A small protein that is to hold a surface made of helices, strands and loops has to bury greasy side chains without stranding the polar groups between them. That is the problem posed by this target, a bacterial xylose isomerase-like TIM barrel domain-containing protein.

Target sequence: MARDRFAFIRTLVELQDLLLNIGLANVGYVLDTFHWHCAEDSVEQILALDPASIASVDLNDARADLSRDAQIDGSRHLPLATGVIDLKSFLQALVQINYTGPIRAEPFNQALNDMDNEAALAATHKAMSAAFTLVR

Starting minibinder: DRDDDLESFLERVRELVSRSDSDEDRRYFWFPRSDEGEYFFAFVLSDKKKGKTKIRAFDEDGNEIFSDDD

In silico complex, binder last:
């Protein structure tokens, strides 16, 4: 994980500074609720972003049985499944900056992957609808 | 106009799918902003072994409003 390889790069602000320093100004962010949570990023850091710089947004939740530092990138949950990630504050920040780009589920969840397509669709649709209701 | 919004949404979904370099199944949901608070959802199914991708789209009530039979 980039966090382990670059111990001084632990927040959204540090990542943005790195991209500017290496001249990748035309690279858009994928803003991911899992990485935002695990890096202890703040709502204020989202509010400071130009929404045009956000290429897409990934919604998910973190495992309740693991501490923040022990979370596993390939093992997550659908949005709101555990309540570990503060999705309401995250989504409210996106509404405030007028982000209108794509949002997708990125749960990296084995139980979901084992479902047939209709069951996985129904579970994902329910989770995403519940997440969007937080900011209606 | 709802039909124009659906066509614009599907174009965005197809663009996102075409940019993806993943070899796994992908599930996309898109939340278009509007004054009426309407949104569309997309479910994308990829069979990378056969090189096939299927898009299904739904309205905010969960009704399927588009299915791609590629």
């Amino acid at each position: 994980m980039a966090r382990d390889r670059f111990a001084f790069i632990r927040t959204l602000v540090e990542l943005q500074d790195l991209l500017l320093n290496i001249g990748l100004a035309n690279v858009g962010y994928v803003l991911d609720t899992f990485h935002w949570h695990c890096a202890e990023d703040s709502v204020e850091q989202i509010l400071a972003l130009d929404p045009a710089s956000i290429a897409s947004v990934d919604l998910n939740d973190a495992r309740a049985d693991l501490s923040r530092d022990a979370q596993i990138d390939g093992s997550r949950h659908l949005p709101l499944a555990t309540g570990v990630i503060d999705l309401k504050s995250f989504l409210q920040a996106l509404v405030q900056i007028n982000y209108t780009g794509p949002i997708r589920a990125e749960p990296f969840n084995q139980a979901l992957n084992d479902m047939d397509n209709e069951a996985a669709l129904a579970a994902t649709h329910k989770a995403m609808s519940a997440a969007f209701t937080l900011v209606r | 106009d709802r039909d124009d919004d659906l066509e614009s949404f599907l174009e965005r979904v197809r663009e996102l799918v075409s940019r993806s370099d993943s070899d796994e199944d992908r599930r996309y949901f898109w939340f278009p902003r509007s004054d009426e608070g309407e949104y569309f959802f997309a479910f994308v199914l990829s069979d990378k072994k056969k090189g096939k991708t299927k898009i299904r789209a739904f309205d905010e009530d969960g009704n399927e409003i588009f299915s791609d039979d590629d």

Every structure and effect described here comes from computational prediction, not measurement. All edits are in the 70-residue binder. Residues numbered above 70 are the target's, and the rest are the binder's unless I say otherwise.

Step 1 combines p.Arg26Glu, p.Phe29Arg, p.Phe43Ser and p.Asp59Val. Phe43, on strand 2, rests against Asn117 and Leu121. On strand 1, Phe29 grazes Ile103 and Arg104 and Arg26 has no lasting partner, while loop residue Asp59 brushes His125. It would seem that these edits leave predicted affinity far lower. No reliable pose emerges, perhaps because two aromatic rings give way to polar groups.

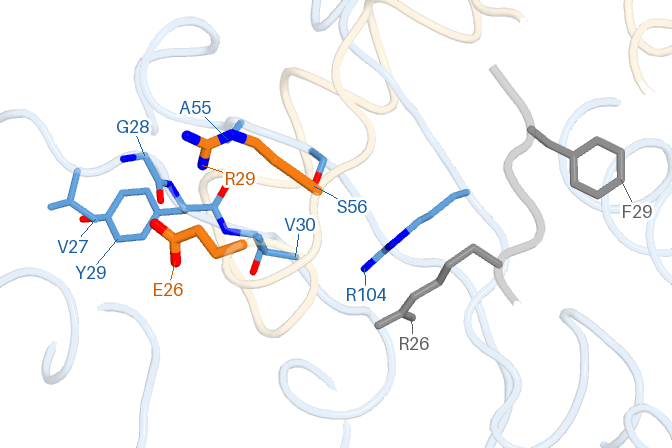
Edits p.Arg26Glu and p.Phe29Arg overlaid on the earlier pose near target Ala55, Ser56 and Arg104, with old side chains gray, new ones orange and target residues blue. These views use one predicted model apiece and draw its polar contacts as dashes; the text follows the consensus of the predictions, so the two can differ.

Step 2 tries p.Phe31Met, p.Phe41Asn, p.Arg56His and p.Phe58Ile. Phe31 skims Gly101 and Phe41 covers His125 and Met128; on strand 3, Arg56 forms a salt bridge with Glu118 and Phe58 leans on Leu121. The model says the set greatly weakens the interface. It cannot place the binder with confidence, plausibly because hydrophobic cover and a charge pair are disturbed together.

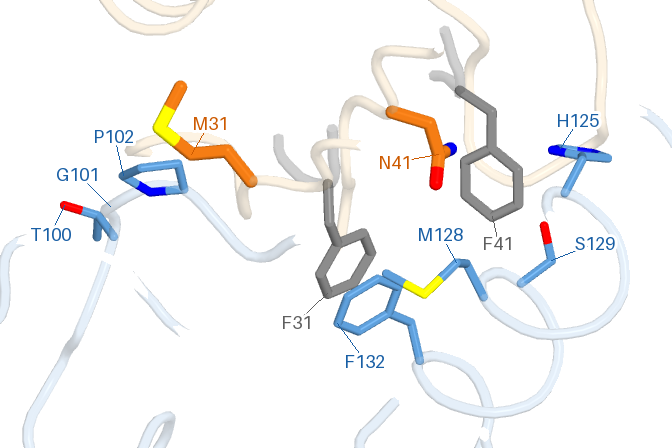
Edits p.Phe31Met and p.Phe41Asn, with target Gly101, His125 and Met128.

Step 3 pairs p.Phe29Met with p.Phe43Ile, replacing the rings beside Ile103 and Leu121 respectively. The binder with this pair is a weaker predicted hit than the running best, still the starting design. Its pose is uncertain. Both replacements are hydrophobic, so shape probably matters at one position or both.

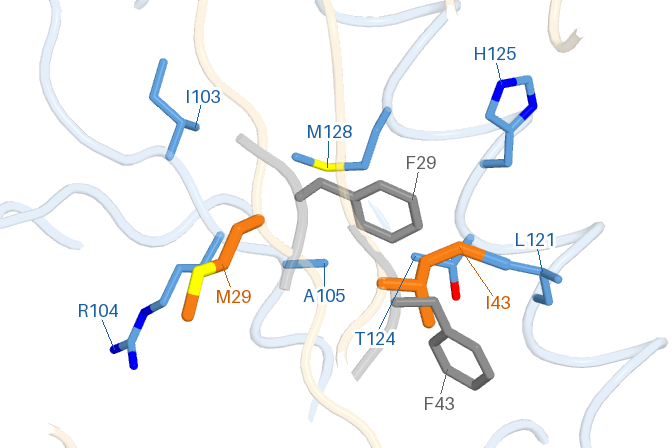
Edits p.Phe29Met and p.Phe43Ile, with target Ile103, Arg104 and Leu121.

Step 4 makes p.Pro32Met and p.Arg33Leu in strand 1, where neither old residue holds a steady contact. Under this variant, interaction is predicted to be favoured, and both edits carry forward. Met32 lies against Gly101 and Pro102, and Leu33 just reaches Thr100. The pose shifts: Arg12 meets Pro102, Arg27 hydrogen-bonds to the backbone of Leu112 and Met115, and Leu45 eases off Asn117. Removing proline restores a backbone NH, which may help the strand settle alongside the target's.

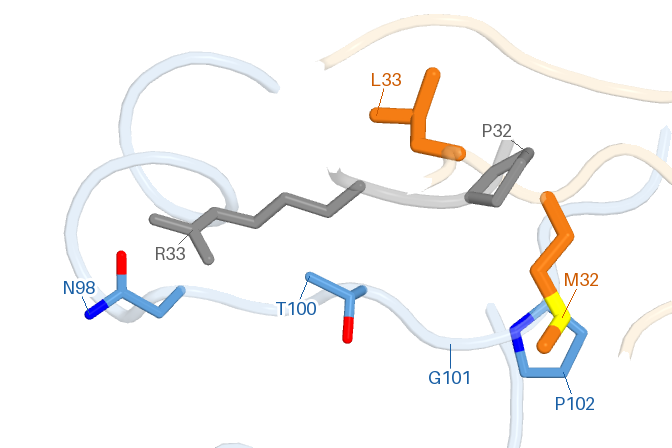
Edits p.Pro32Met and p.Arg33Leu, with target Thr100, Gly101 and Pro102.

Step 5 brings p.Arg27Val, p.Phe29Trp, p.Phe58Asn and p.Gly62Tyr. Phe29 now pairs its backbone with Ala105 and sets its ring against Ala120, Leu121 and Thr124. Arg27 bonds to Leu112, Met115 and Asn117, Phe58 covers Leu121, and Gly62 brushes His125. Judged against the target, the variant shows a large loss in computed affinity. No dependable pose remains; valine cannot supply arginine's hydrogen bonds, and tryptophan may be too bulky.

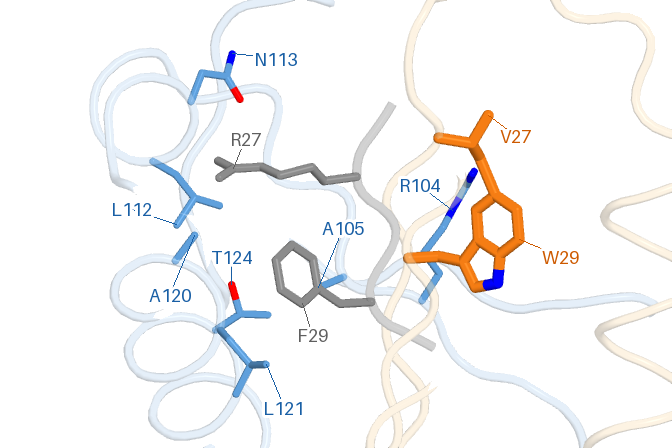
Edits p.Phe29Trp and p.Arg27Val overlaid on the earlier pose, with target Ala105, Leu112 and Leu121.

Step 6 introduces p.Phe31Gly, p.Tyr39Ser and p.Leu45Arg. Phe31 pairs its backbone with Ile103 and contacts Ile103, Thr124, His125, Met128 and Phe132. Tyr39 hydrogen-bonds to His125 and Ser129, and Leu45 grazes Asn117. It would seem that the trio leaves predicted affinity higher, and it becomes the running best. Gly31 keeps the backbone bond, Ser39 sits against Phe132, and Arg45 stays marginal. Phe29 leaves Ala120 and takes up His125 and Met128, suggesting that trimming its neighbours lets this ring seat better on the target helix.

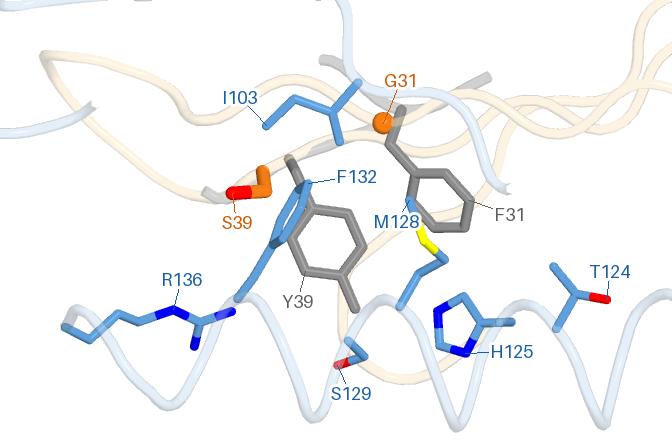
Edits p.Phe31Gly and p.Tyr39Ser, with target Ile103, His125, Met128 and Phe132.

Step 7 applies p.Phe29Tyr, p.Arg56Lys and p.Gly62Asp to that reseated ring, the partner of Glu118, and a glycine whose backbone bonds to His125. The model says these edits sharply weaken the interface. Tyr29 keeps its backbone pairing but abandons His125 and Met128, and Lys56 makes no salt bridge. Asp62 bonds to His125, while Asp59 and Glu60 lose their backbone bonds to the target. An awkwardly placed hydroxyl and the missing charge pair could both contribute.

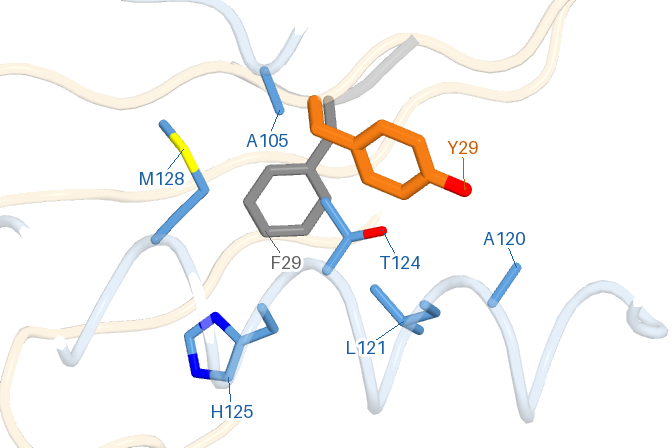
Edit p.Phe29Tyr, with target Ala105, Leu121, Thr124 and Met128.

Step 8 tests p.Arg19Glu, p.Phe29Gln and p.Asp61Thr. Helical Arg19 has no regular partner and Asp61 skims His125, whereas Phe29 nestles among Ala105, Thr124, His125 and Met128. This binder is a much weaker predicted hit than the running best. Gln29 retains the backbone bond but misses Met128, and Phe43 slips off Asn117. A polar amide is probably a poor substitute for the ring.

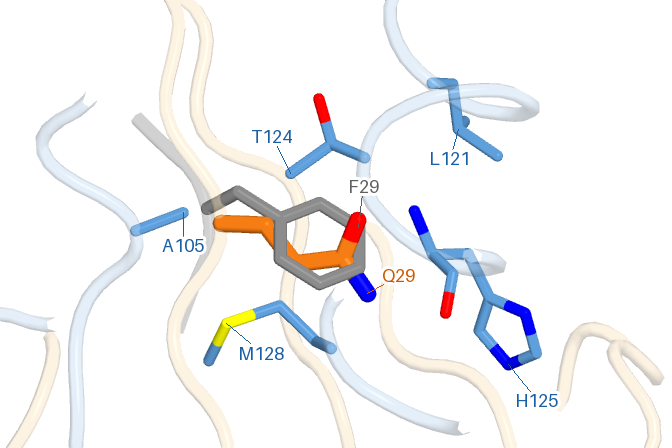
Edit p.Phe29Gln, with target Ala105, Thr124, His125 and Met128.

Step 9 makes p.Leu16Met and p.Leu33Met, where the leucines touch Pro102 and Phe132 respectively. Under this variant, interaction is expected to be essentially unaffected, and the running best stands. The methionines keep those contacts, Met33 adds Val95, and the Gly37 backbone bonds to Arg136. Both positions seem to accept a similar hydrophobic residue, though the extra contacts bring no evident benefit.

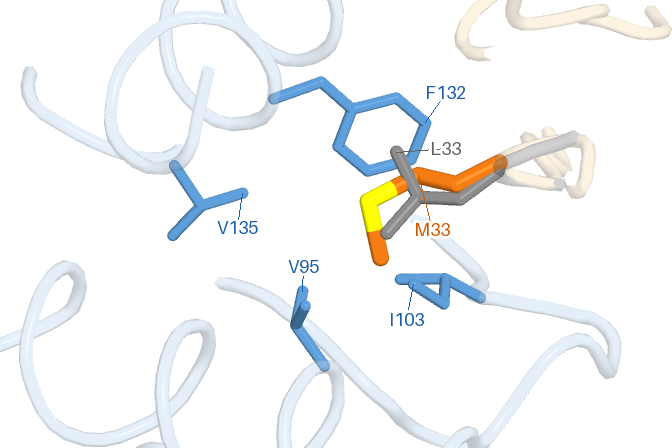
Edit p.Leu33Met, with target Val95 and Phe132.

Step 10 combines p.Arg19Glu, p.Gly31Tyr, p.Phe58Tyr and p.Asp61Gly. Gly31 pairs with Ile103 and Phe58 rests on Leu121, while the other two make little or no contact. Set against the target, the variant gives a large loss in predicted affinity. There is no trustworthy pose to inspect, but a ring at position 31 might compete for space that Phe29 now fills.

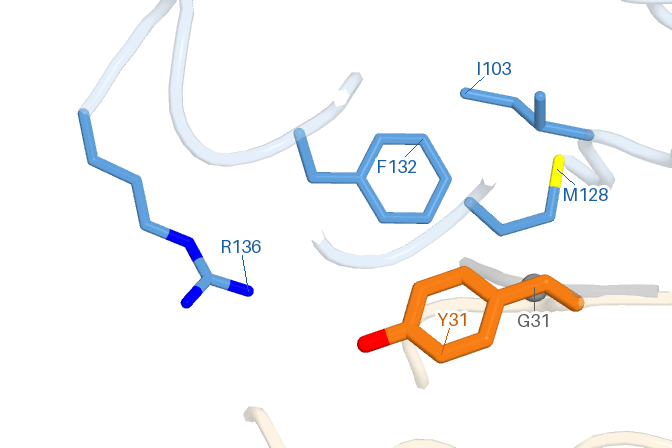
Edit p.Gly31Tyr, with target Ile103, Met128 and Phe132.

Step 11 joins p.Leu16Met to p.Phe41Ser. Leu16 touches Pro102, and Phe41 spans His125, Met128, Ser129 and Phe132. It would seem that the pair leaves modelled affinity much lower. The binder finds no convincing placement. Since Met16 is tolerated in step 9, suspicion falls on serine, which is too small and polar to cover that helix face.

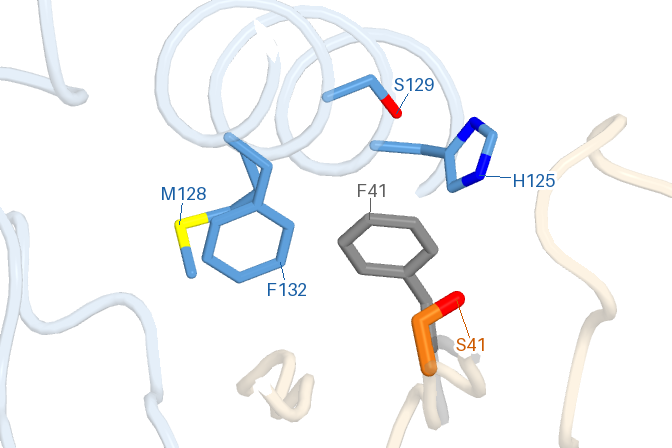
Edit p.Phe41Ser, with target His125, Met128, Ser129 and Phe132.

Step 12 puts p.Asp3Ser, p.Asp5Phe and p.Phe9Gln in the binder's helix and p.Trp30Tyr in strand 1. Of the old residues, only Trp30 has a steady contact, with Arg104. The model says the set strengthens the interface, and all four are kept. Phe5 lies on Thr100, Tyr30 touches both Pro102 and Arg104, Gln9 skims the target loop, and Ser3 stays free. Val13 also reaches Pro102. Better cover of this loop may outweigh the contacts lost at Met32, Ser39 and Gly62, although no single edit can take the credit.

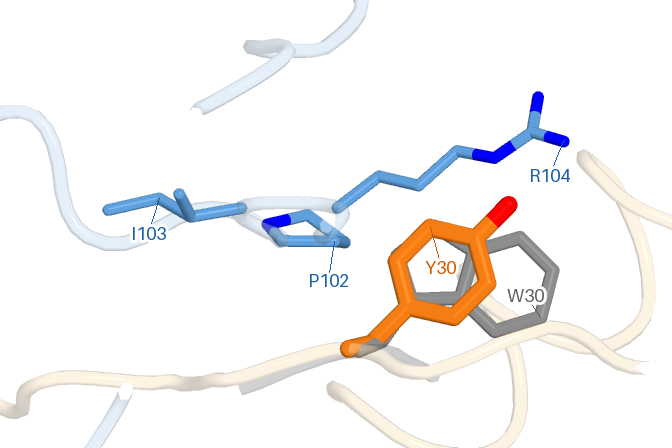
Edit p.Trp30Tyr, with target Pro102, Ile103 and Arg104.

Step 13 tries p.Tyr30Trp, p.Gly31Phe, p.Met32Pro and p.Arg45Pro. Tyr30 and Gly31 run along Pro102 to Arg104, Met32 lightly touches Pro102 and Phe132, and Arg45 grazes Asn117. The resulting binder is a far weaker predicted hit than the running best. Its pose is unresolved. Prolines in two strands could disrupt backbone pairing, and the restored Phe31 may crowd Phe29.

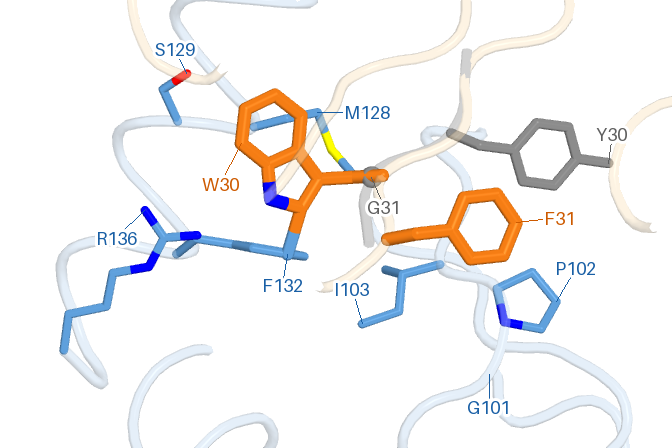
Edits p.Tyr30Trp and p.Gly31Phe, with target Pro102, Ile103 and Met128.

Step 14 makes p.Ser8Arg, at a helix position without a steady contact, and p.Tyr28Phe, at a ring that brushes Arg104. Under this variant, predicted interaction is about the same, and neither edit is kept. The new residues engage no more than the old, which probably explains the indifference, although Glu60 loses its backbone bond to Ser129.

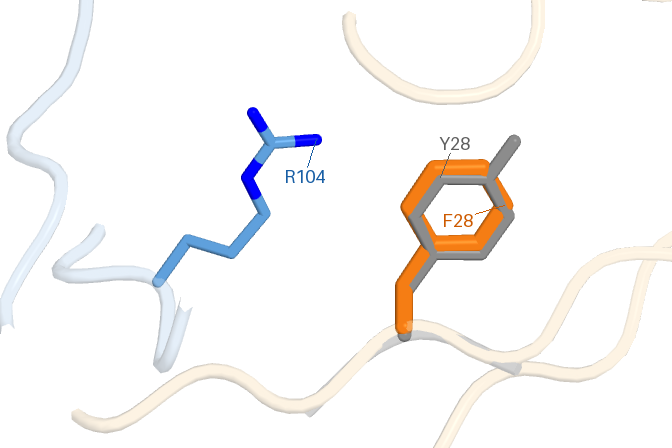
Edit p.Tyr28Phe, with target Arg104.

Step 15 applies p.Phe29Val and p.Phe41Trp to the two rings that share His125 and Met128. Assessed against the target, the variant shows a loss in computed affinity. Trp41 keeps its predecessor's partners, but Val29 loses Met128 and the Ala105 backbone bond. The Arg56 salt bridge and Phe58's contact with Leu121 also go, despite gains at Arg12 and Arg27. The altered sizes may make the sheet sit differently.

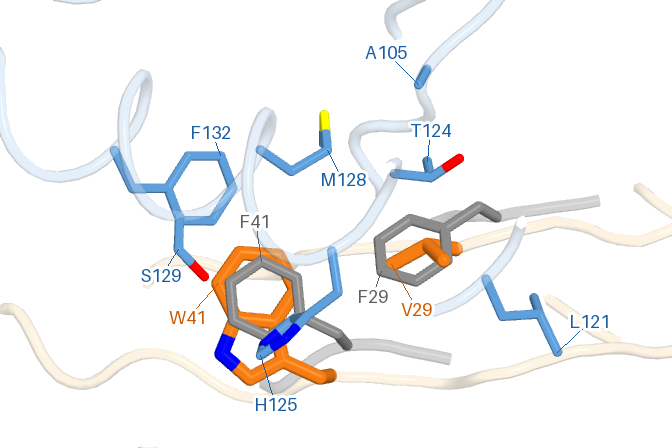
Edits p.Phe29Val and p.Phe41Trp, with target Ala105, His125, Met128 and Phe132.

Step 16 couples p.Asp21Ser, at a loop residue with no stable partner, to p.Tyr28Phe beside Arg104. It would seem that these edits leave predicted affinity where it was, so the running best is unchanged. Ser21 stays free and Phe28 marginal, as might be expected at the periphery. Arg12 gains a bond to the backbone of target Ile54, while Glu60 loses its bond to Ser129.

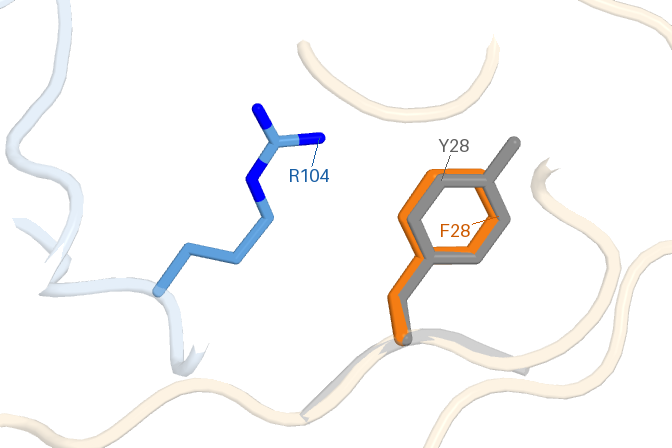
Edit p.Tyr28Phe beside target Arg104.

The best design overall is that of step 12, which accumulates the edits of steps 4, 6 and 12. It has a confidently modelled interface and is predicted to bind far better than the start.

Final sequence: DRSDFLESQLERVRELVSRSDSDEDRRYFYGMLSDEGESFFAFVRSDKKKGKTKIRAFDEDGNEIFSDDD

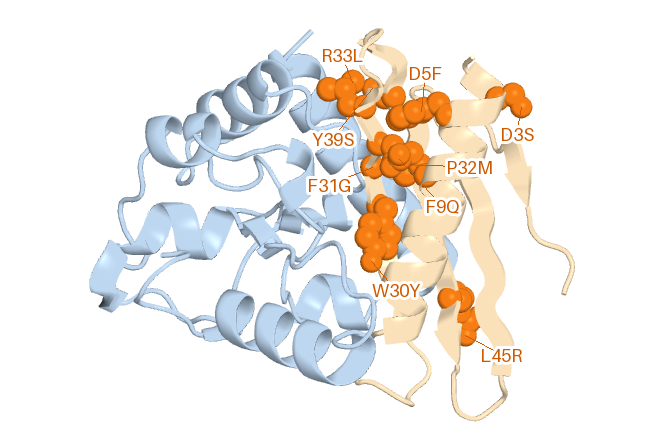
The whole final complex, with the target pale blue, the binder pale orange and side chains that differ from the start as orange spheres.

The predictions favour a binder strand that pairs with the target's backbone, Phe29 with Ala105 and Gly31 with Ile103. Position 29 seems to want phenylalanine, with a minimal residue at 31 leaving it room. Phe41 covers the target helix from His125 to Phe132, helped by hydrophobic Leu33, while Phe43 and Phe58 cover Leu121. Phe5, Val13, Leu16 and Tyr30 supply nonpolar surface to the loop around Thr100 and Pro102. Polar anchors complete the interface: Arg27 to the backbone of Leu112 and Met115, Arg56 to Glu118, and Ser39 and Glu60 to Arg136.

The predictions disfavour replacing the phenylalanines at 29, 41, 43 and 58, returning a ring to 31, or putting proline in the strands, though each warning rests on edits made in combination. Conservative changes at 16, 28 and 33, and polar swaps at 8 and 21, appear to be tolerated without improving predicted binding.